# Mutations in a minibinder against a Bacteroidota (2Fe-2S)-binding protein

Target, a (2Fe-2S)-binding protein from Bacteroidota: MDRKQFMSMVGTGIGAIILQQCLSGCKNEKDDPVDPGSGNGGTGGVNLSLDLTNATYSKLATNGGYVYTNGIIVARTNAGTYIAVSQACTHQGVSVEYRTGTNDLYCPAHGSRFSTTGSVVQGPANAALKQYKTELTGTTLRVFE

Starting design, an 89-residue minibinder: DPSFYNLSRYNQRRYRRQMRRFRRIARIYARKRRRLLRLLMRYIRRGRRATPRDAEELLDALDEYQLARQTYLEAQNKMYLMYNPFFFP

Co-folded model of the target and the binder:
């Protein structure tokens, strides 16, 4: 099966996946510097397959790399394990980043810190990030509930 | 923001330069998002008449959008760090 045939066979289902990803990025209705993207950590039924050979996710092939997808931050730790938690800080919704040196999730707006399982380590945030399961199979990283 | 006007002249120039770069990144992200949404609506409208080329173009636009979104979010975080008072002594 060549690439064009494969893409044609999956094309009718791709619209829902793309719309979900666009709606995750569009829920806040603003792309302002101080108005972070939507974190929808309470959404049930999450089941993502991330192709680590795709340029979009290639940062996950390196320890310390992270990406944002579907309201989730996915990171590869210095230990080579994968973690996934809600992207939006529970204080004011700013996207957290993964820091390799402290092995934590850090909100740069007011300095909230979260563990790799999403637990609050340091305020002003006072609620945990939702944790997702990860499973690597070959070059496909699955992120799910 | 009063905190901005209390910054040193060096840090005010650095902040303005980074804001210009952030606005450029934001414009690219907005353009990629608009193209993706346009191609998605076209694909839905064509339904069973959508071609493999339509699907390929849509998938390429999705990859471009996701990369631009990643760049935008990283740039936004850098702007937050520059505004942090502990960053400017």

The site has two parts. Leucines from both binder helices rest on a hydrophobic, helical region near the target's N-terminus, comprising Met7, Ile18, Leu19 and Cys22. The binder's second helix then runs across the target's strands and loops, passing target Thr56 and Lys59, the strand from Tyr66 to Tyr68, and loop residues Val94, Ser95, Pro108 and Ala109.

All structures are predictions, and all outcomes are computed from them rather than measured. Each step mutates the running best, initially the starting design, and is compared with it.

## Step 1: R69Q

Binder Arg69, on the second helix, only grazes target Tyr68 and Gln87. With glutamine in its place, predicted binding is reduced, and the mutation is dropped. The variant cannot be placed reliably on the target. Arginine's charge or reach may matter, but its sparse contacts do not explain the loss.

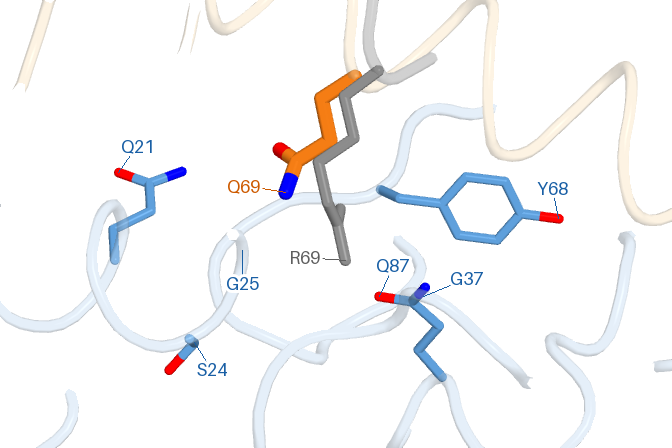
R69Q near target Tyr68 and Gln87, with the old side chain gray, the new one orange and target residues blue, as in all close-ups. Here and below, any dashes link polar atoms that lie close in one sampled model; the discussion ignores those that don't recur across predictions.

## Step 2: Y72R

Tyr72 on the second helix lies against target Asp31 and becomes arginine. The variant comes out behind in the prediction and is set aside. Its binding mode is uncertain, so there is no evidence of a salt bridge to the aspartate. The aromatic ring may suit this spot better than a flexible cation.

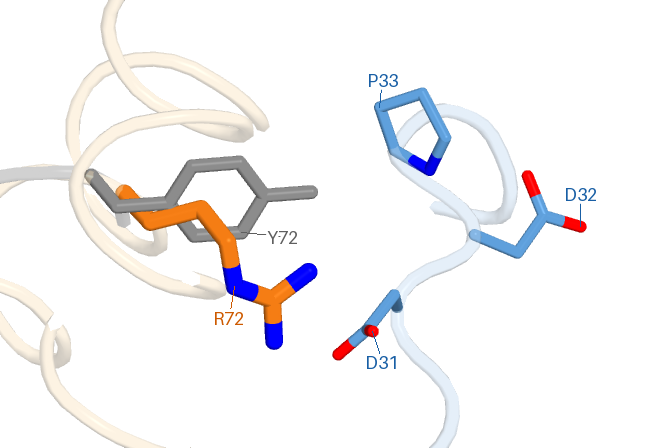
Y72R beside target Asp31, Asp32 and Pro33.

## Step 3: T71E

Thr71, a second-helix residue with no consistent target contact, becomes glutamate. The modelled interface improves greatly, and T71E enters the running best. Glu71 forms a salt bridge with target Lys59, which already pairs with binder Glu74. The likely benefit is that two carboxylates, about one helical turn apart, now hold the same lysine.

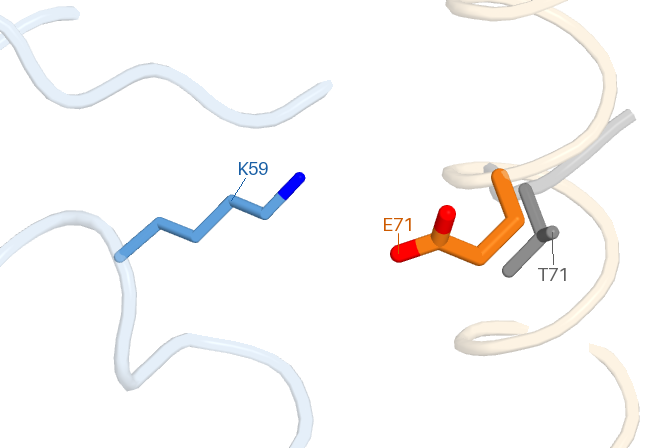
T71E with target Lys59.

## Step 4: E74T

Threonine replaces binder Glu74, the original salt-bridge partner of target Lys59. By the model, this design is far less likely to bind, and Glu74 stays. No dependable complex emerges. Threonine is short, neutral and less favorable in a helix, and binder Glu71 apparently cannot make up for the change.

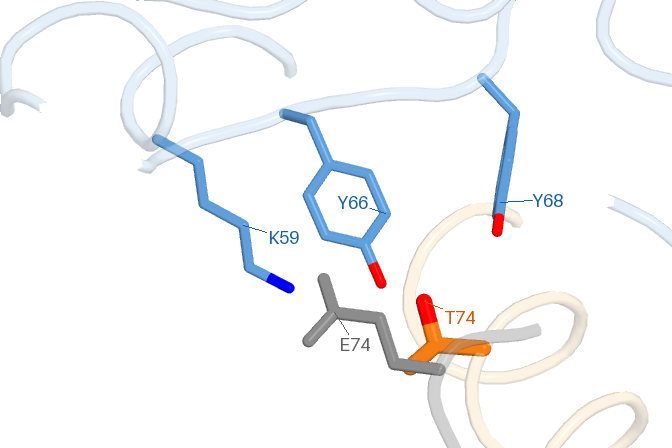
E74T near target Lys59, Tyr66 and Tyr68.

## Step 5: L59D and Y80I

Both mutations fall on the second helix, where Leu59 touches target Phe6 and Tyr80 covers target Val94, Pro108 and Ala109. The double mutant is predicted to bind more weakly and is not kept.

Ile80 retains the tyrosine's partners, whereas Asp59 finds no lasting contact. The binder shifts, and its Arg33 trades a salt bridge with target Glu29 for contact with target Cys22. A carboxylate plausibly suits the hydrophobic patch poorly, but the two mutations' effects cannot be separated.

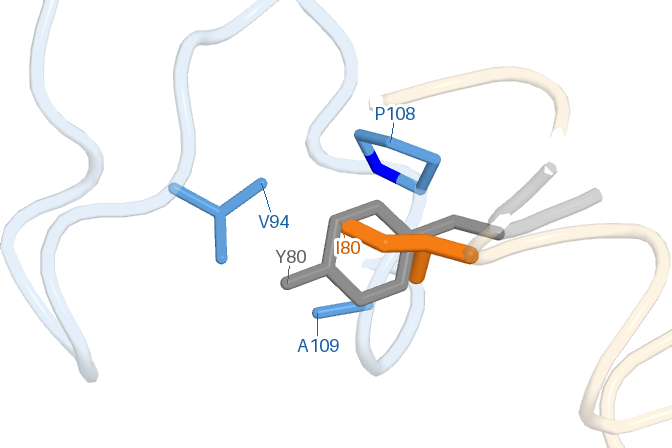
Y80I with target Val94, Pro108 and Ala109.

## Step 6: N77V

Asn77 on the second helix hydrogen-bonds to target Tyr68, Glu97 and the backbone of Ser95, and also touches target Pro108. With valine here, the modelled interface deteriorates sharply, so Asn77 is retained. The variant has no well-defined position on the target, probably because valine's side chain can make none of the amide's hydrogen bonds.

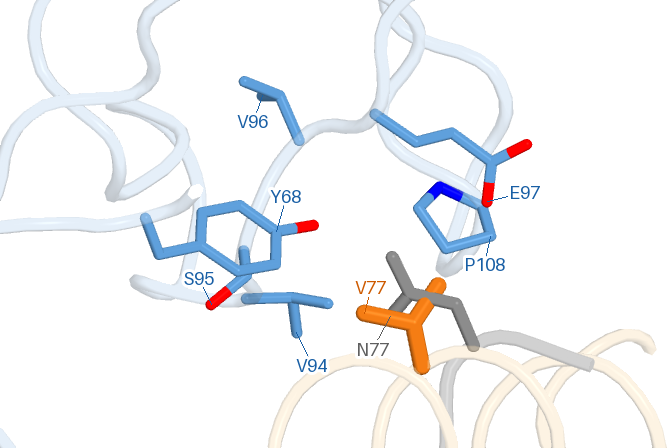
N77V among target Tyr68, Ser95, Glu97 and Pro108.

## Step 7: Q70N

Binder Gln70 lies against target Val67 and Tyr68 and hydrogen-bonds to the backbone of target Tyr66 and Tyr68. Asparagine keeps the amide on a side chain one methylene shorter. Predicted binding is greatly reduced, and the mutation is rejected. No reliable complex is available to inspect, but the shorter amide probably cannot reach the strand's backbone from the helix.

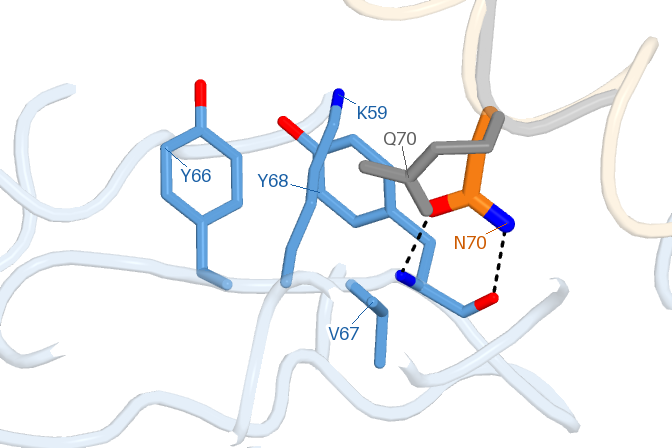
Q70N beside target Tyr66, Val67 and Tyr68.

## Step 8: L67F

Leu67, on the second helix, rests on target Thr56 and is changed to phenylalanine. The variant comes out far behind, leaving the running best as it was. The prediction does not settle on a binding mode. Both residues are hydrophobic, so the rigid ring may simply be too bulky for the space beside this target loop.

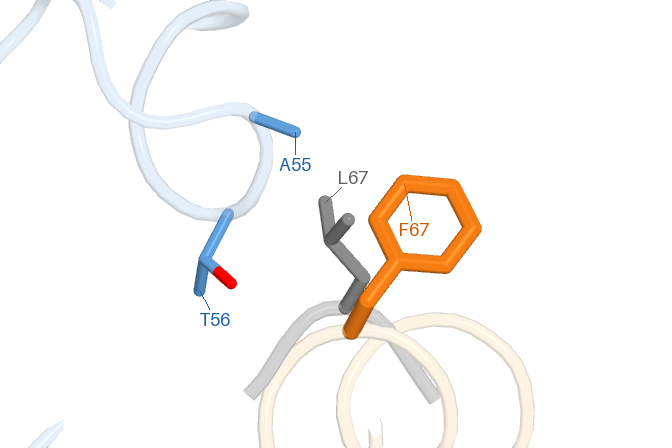
L67F with target Ala55 and Thr56.

## Step 9: Y80R

Arginine replaces binder Tyr80 over target Val94, Pro108 and Ala109. The design is predicted to bind much more weakly and is discarded. Its contacts cannot be assigned with confidence, though a charged guanidinium group is presumably a poor match for these nonpolar side chains.

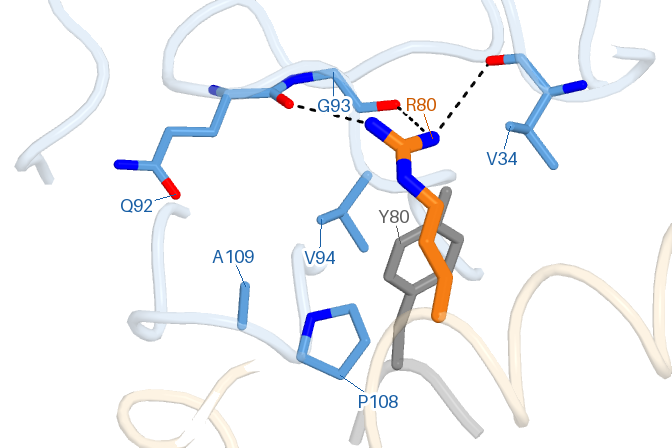
Y80R near target Gln92, Val94, Pro108 and Ala109.

## Step 10: Y80L

The same binder tyrosine, on target Val94, Pro108 and Ala109, now becomes leucine. The modelled interface deteriorates severely, and Tyr80 remains. No trustworthy placement is found, which suggests that hydrophobicity alone is insufficient. Isoleucine preserves these contacts in the double mutant of step 5, so shape seems to matter, with tyrosine faring best among the residues tried.

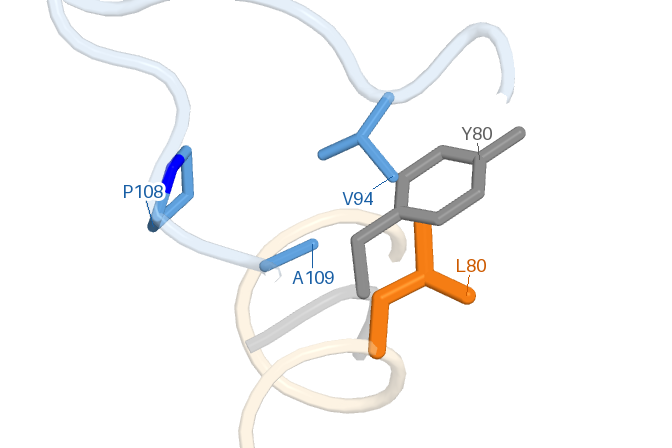
Y80L with target Val94, Pro108 and Ala109.

## Step 11: R33K

On the first helix, Arg33 touches target Cys26 and forms a salt bridge with target Glu29. Substituting lysine leaves predicted binding essentially unchanged, and the running best keeps arginine.

Lys33 only brushes those two residues. As the binder shifts, its Leu36 and Leu37 leave target Cys22, its Tyr43 moves from target Val10 to Phe6 and Ala16, and its Ile44 meets target Gln20. These gains and losses may roughly cancel.

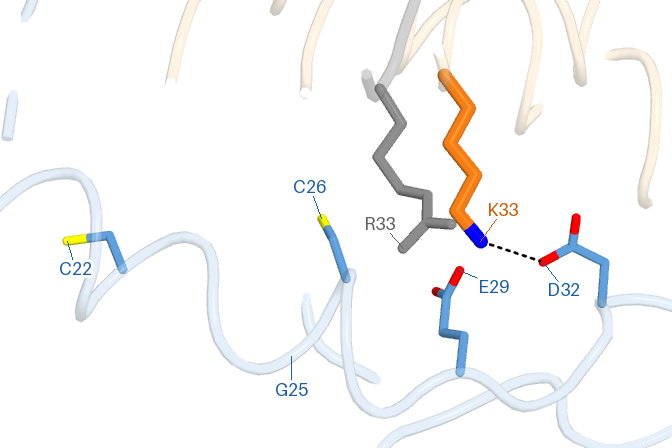
R33K near target Cys22, Cys26 and Glu29.

## Step 12: Y29W

Tyr29 on the first helix makes no persistent contact with the target and becomes tryptophan. The model rates this design less likely to bind, and it is dropped. Trp29 reaches target Asn28 and Glu29, but the binder moves. Its Arg33 loses the bridge to target Glu29, and its Leu36 and Leu37 slide from target Cys22 to neighboring residues. The rearrangement may cost more than the larger ring adds.

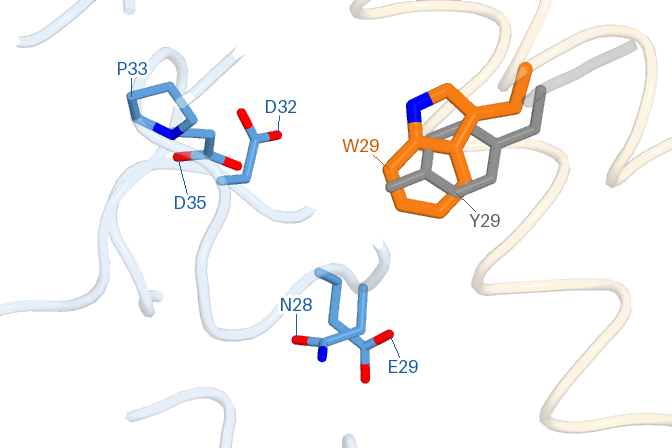
Y29W beside target Asn28, Glu29 and Asp32.

## Step 13: L81R

Leu81, late in the second helix, sits against target Pro108 and is mutated to arginine. Predicted binding is improved, and L81R joins T71E in the running best.

Arg81 keeps the proline contact and adds a salt bridge to target Glu97. In the shifted complex, binder Asn84 gains a hydrogen bond to the backbone of target Ala109, while binder Arg33 parts from target Glu29. Arginine's aliphatic stem probably stands in for leucine while its tip reaches the acid.

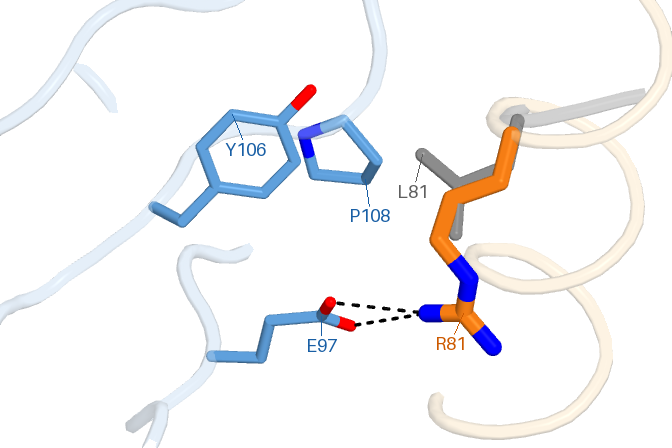
L81R with target Glu97, Tyr106 and Pro108.

## Step 14: L62D and L73M

On the second helix, Leu62 has only marginal contact with target Met1, and Leu73 lies on target Tyr68. With aspartate and methionine, respectively, the design falls far behind in the prediction, and neither is kept.

Asp62 has no regular partner, while Met73 touches target Tyr68 and Pro33. The binder shifts, and its Gln70 loses the hydrogen bond to the backbone of target Tyr66. That loss, or a charge near the hydrophobic region, could explain the result, and either mutation may be responsible.

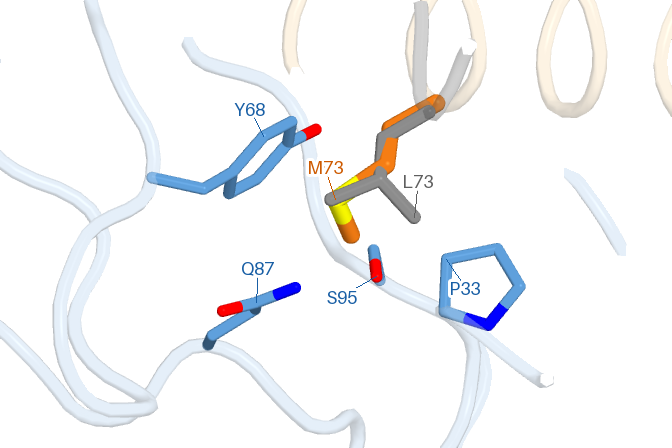
L73M near target Pro33 and Tyr68.

## Step 15: R33K

Lysine again replaces binder Arg33, which in the current running best rests on target Cys26. The two designs come out about level, so the mutation is not adopted. Lys33 forms a salt bridge with target Asp31, and a shift brings binder Leu37 onto target Cys26 and binder Ala55 onto target Met7. An ion pair from this position appears to add little.

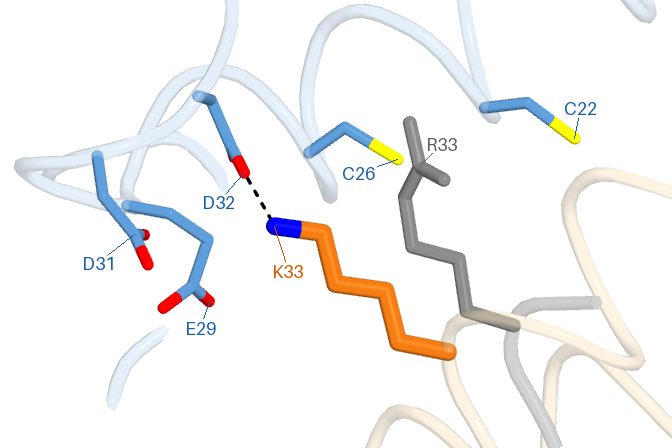
R33K near target Cys26, Glu29 and Asp31.

## Step 16: R33V and N84R

Binder Arg33 contacts target Cys26, while binder Asn84, in the loop after the second helix, hydrogen-bonds to the backbone of target Pro108 and Ala109. The double mutant is predicted to bind more tightly and becomes the running best.

Val33 lies against target Cys22. Arg84 keeps the backbone bonds, adds a hydrogen bond to target Tyr106 and rests on target Ala109. With the accompanying shift, binder Tyr80 leaves that alanine, and binder Phe88 settles onto target Val94, Ala109 and His110. Wider coverage of the target loops is a plausible cause, although neither mutation is tested alone.

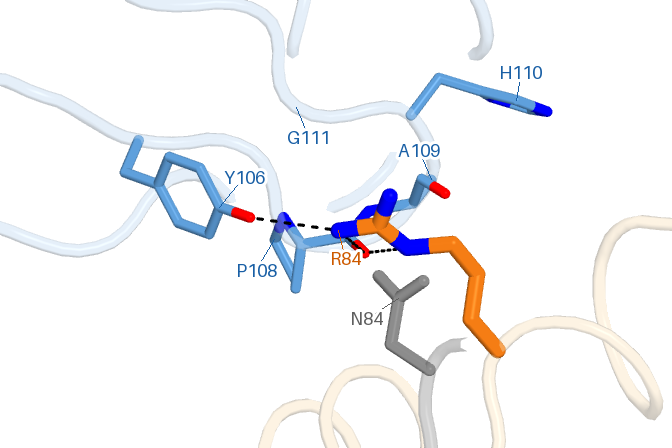
N84R with target Tyr106, Pro108, Ala109 and His110.

## Step 17: L40V

Leu40 on the first helix touches target Val10 and is shortened to valine. Predicted binding stays about the same, and Leu40 is retained. Val40 meets target Phe6 instead. The first helix gains contacts with target Ala16, Gln20 and Leu23 but loses Leu19, and binder Asp60 loses a salt bridge to target Arg3. This region seems to accept several comparable packing arrangements.

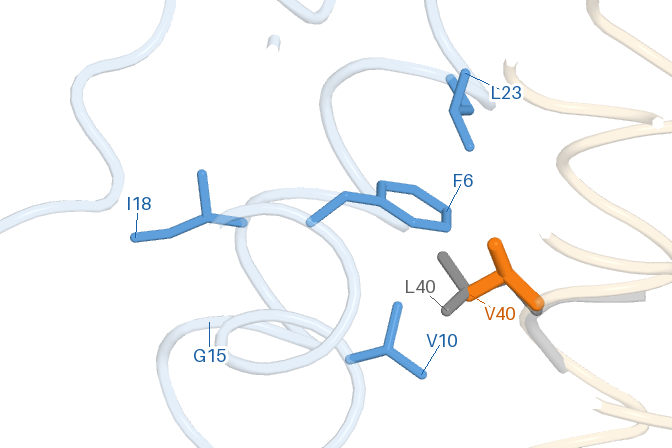
L40V among target Phe6, Val10 and Ile18.

## Step 18: E74D

Binder Glu74, paired with target Lys59, becomes aspartate, which carries the same charge on a shorter side chain. The modelled interface deteriorates markedly, and Glu74 stays.

Asp74 still pairs with the lysine, but binder Glu71 no longer does, and binder Gln70 loses its bond to the backbone of target Tyr66. The shorter acid may draw the lysine or the helix out of position. Together with E74T, this suggests that both charge and length matter here.

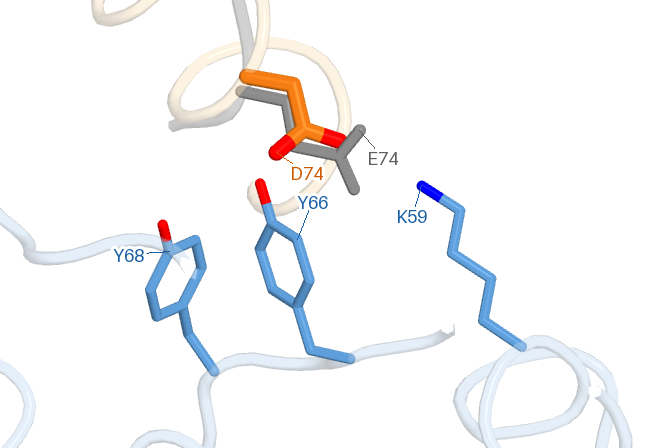
E74D near target Lys59, Tyr66 and Tyr68.

## The design with R33V, T71E, L81R and N84R

The best design overall is that of step 16: DPSFYNLSRYNQRRYRRQMRRFRRIARIYARKVRRLLRLLMRYIRRGRRATPRDAEELLDALDEYQLARQEYLEAQNKMYRMYRPFFFP

It comes out far ahead of the starting design in the prediction, and its interface is modelled with confidence.

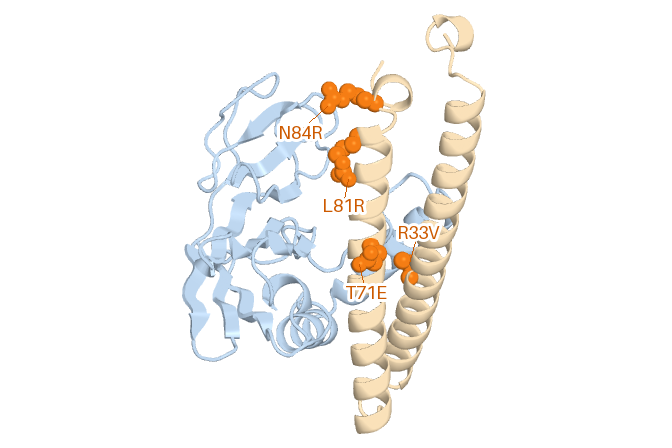
The whole final complex, with the target pale blue, the binder pale orange and the side chains from R33V, T71E, L81R and N84R as orange spheres.

## What the predictions favor

The binder's second helix and the loop after it appear to carry the interface. The predictions favor glutamates at binder positions 71 and 74 around target Lys59, glutamine at 70 to reach the backbone of target Tyr66 and Tyr68, and asparagine at 77 to bond with target Ser95 and Glu97. They also favor leucine at 67 against target Thr56, tyrosine at 80 over target Val94 and Pro108, and arginine at 81 beside target Glu97. Binder Arg84 and Val33 are supported as a pair, and binder Arg69 and Tyr72 fare better than the replacements tried.

The first helix, facing the target's hydrophobic helical region, tolerates conservative changes at positions 33 and 40, though tryptophan at 29 is disfavored. The main changes to avoid in the binder are shortening Gln70 or Glu74, removing the polar group at 74 or 77, and placing phenylalanine at 67 or arginine or leucine at 80. Aspartate at binder position 59 or 62 also looks unfavorable, although each is seen only in a double mutant.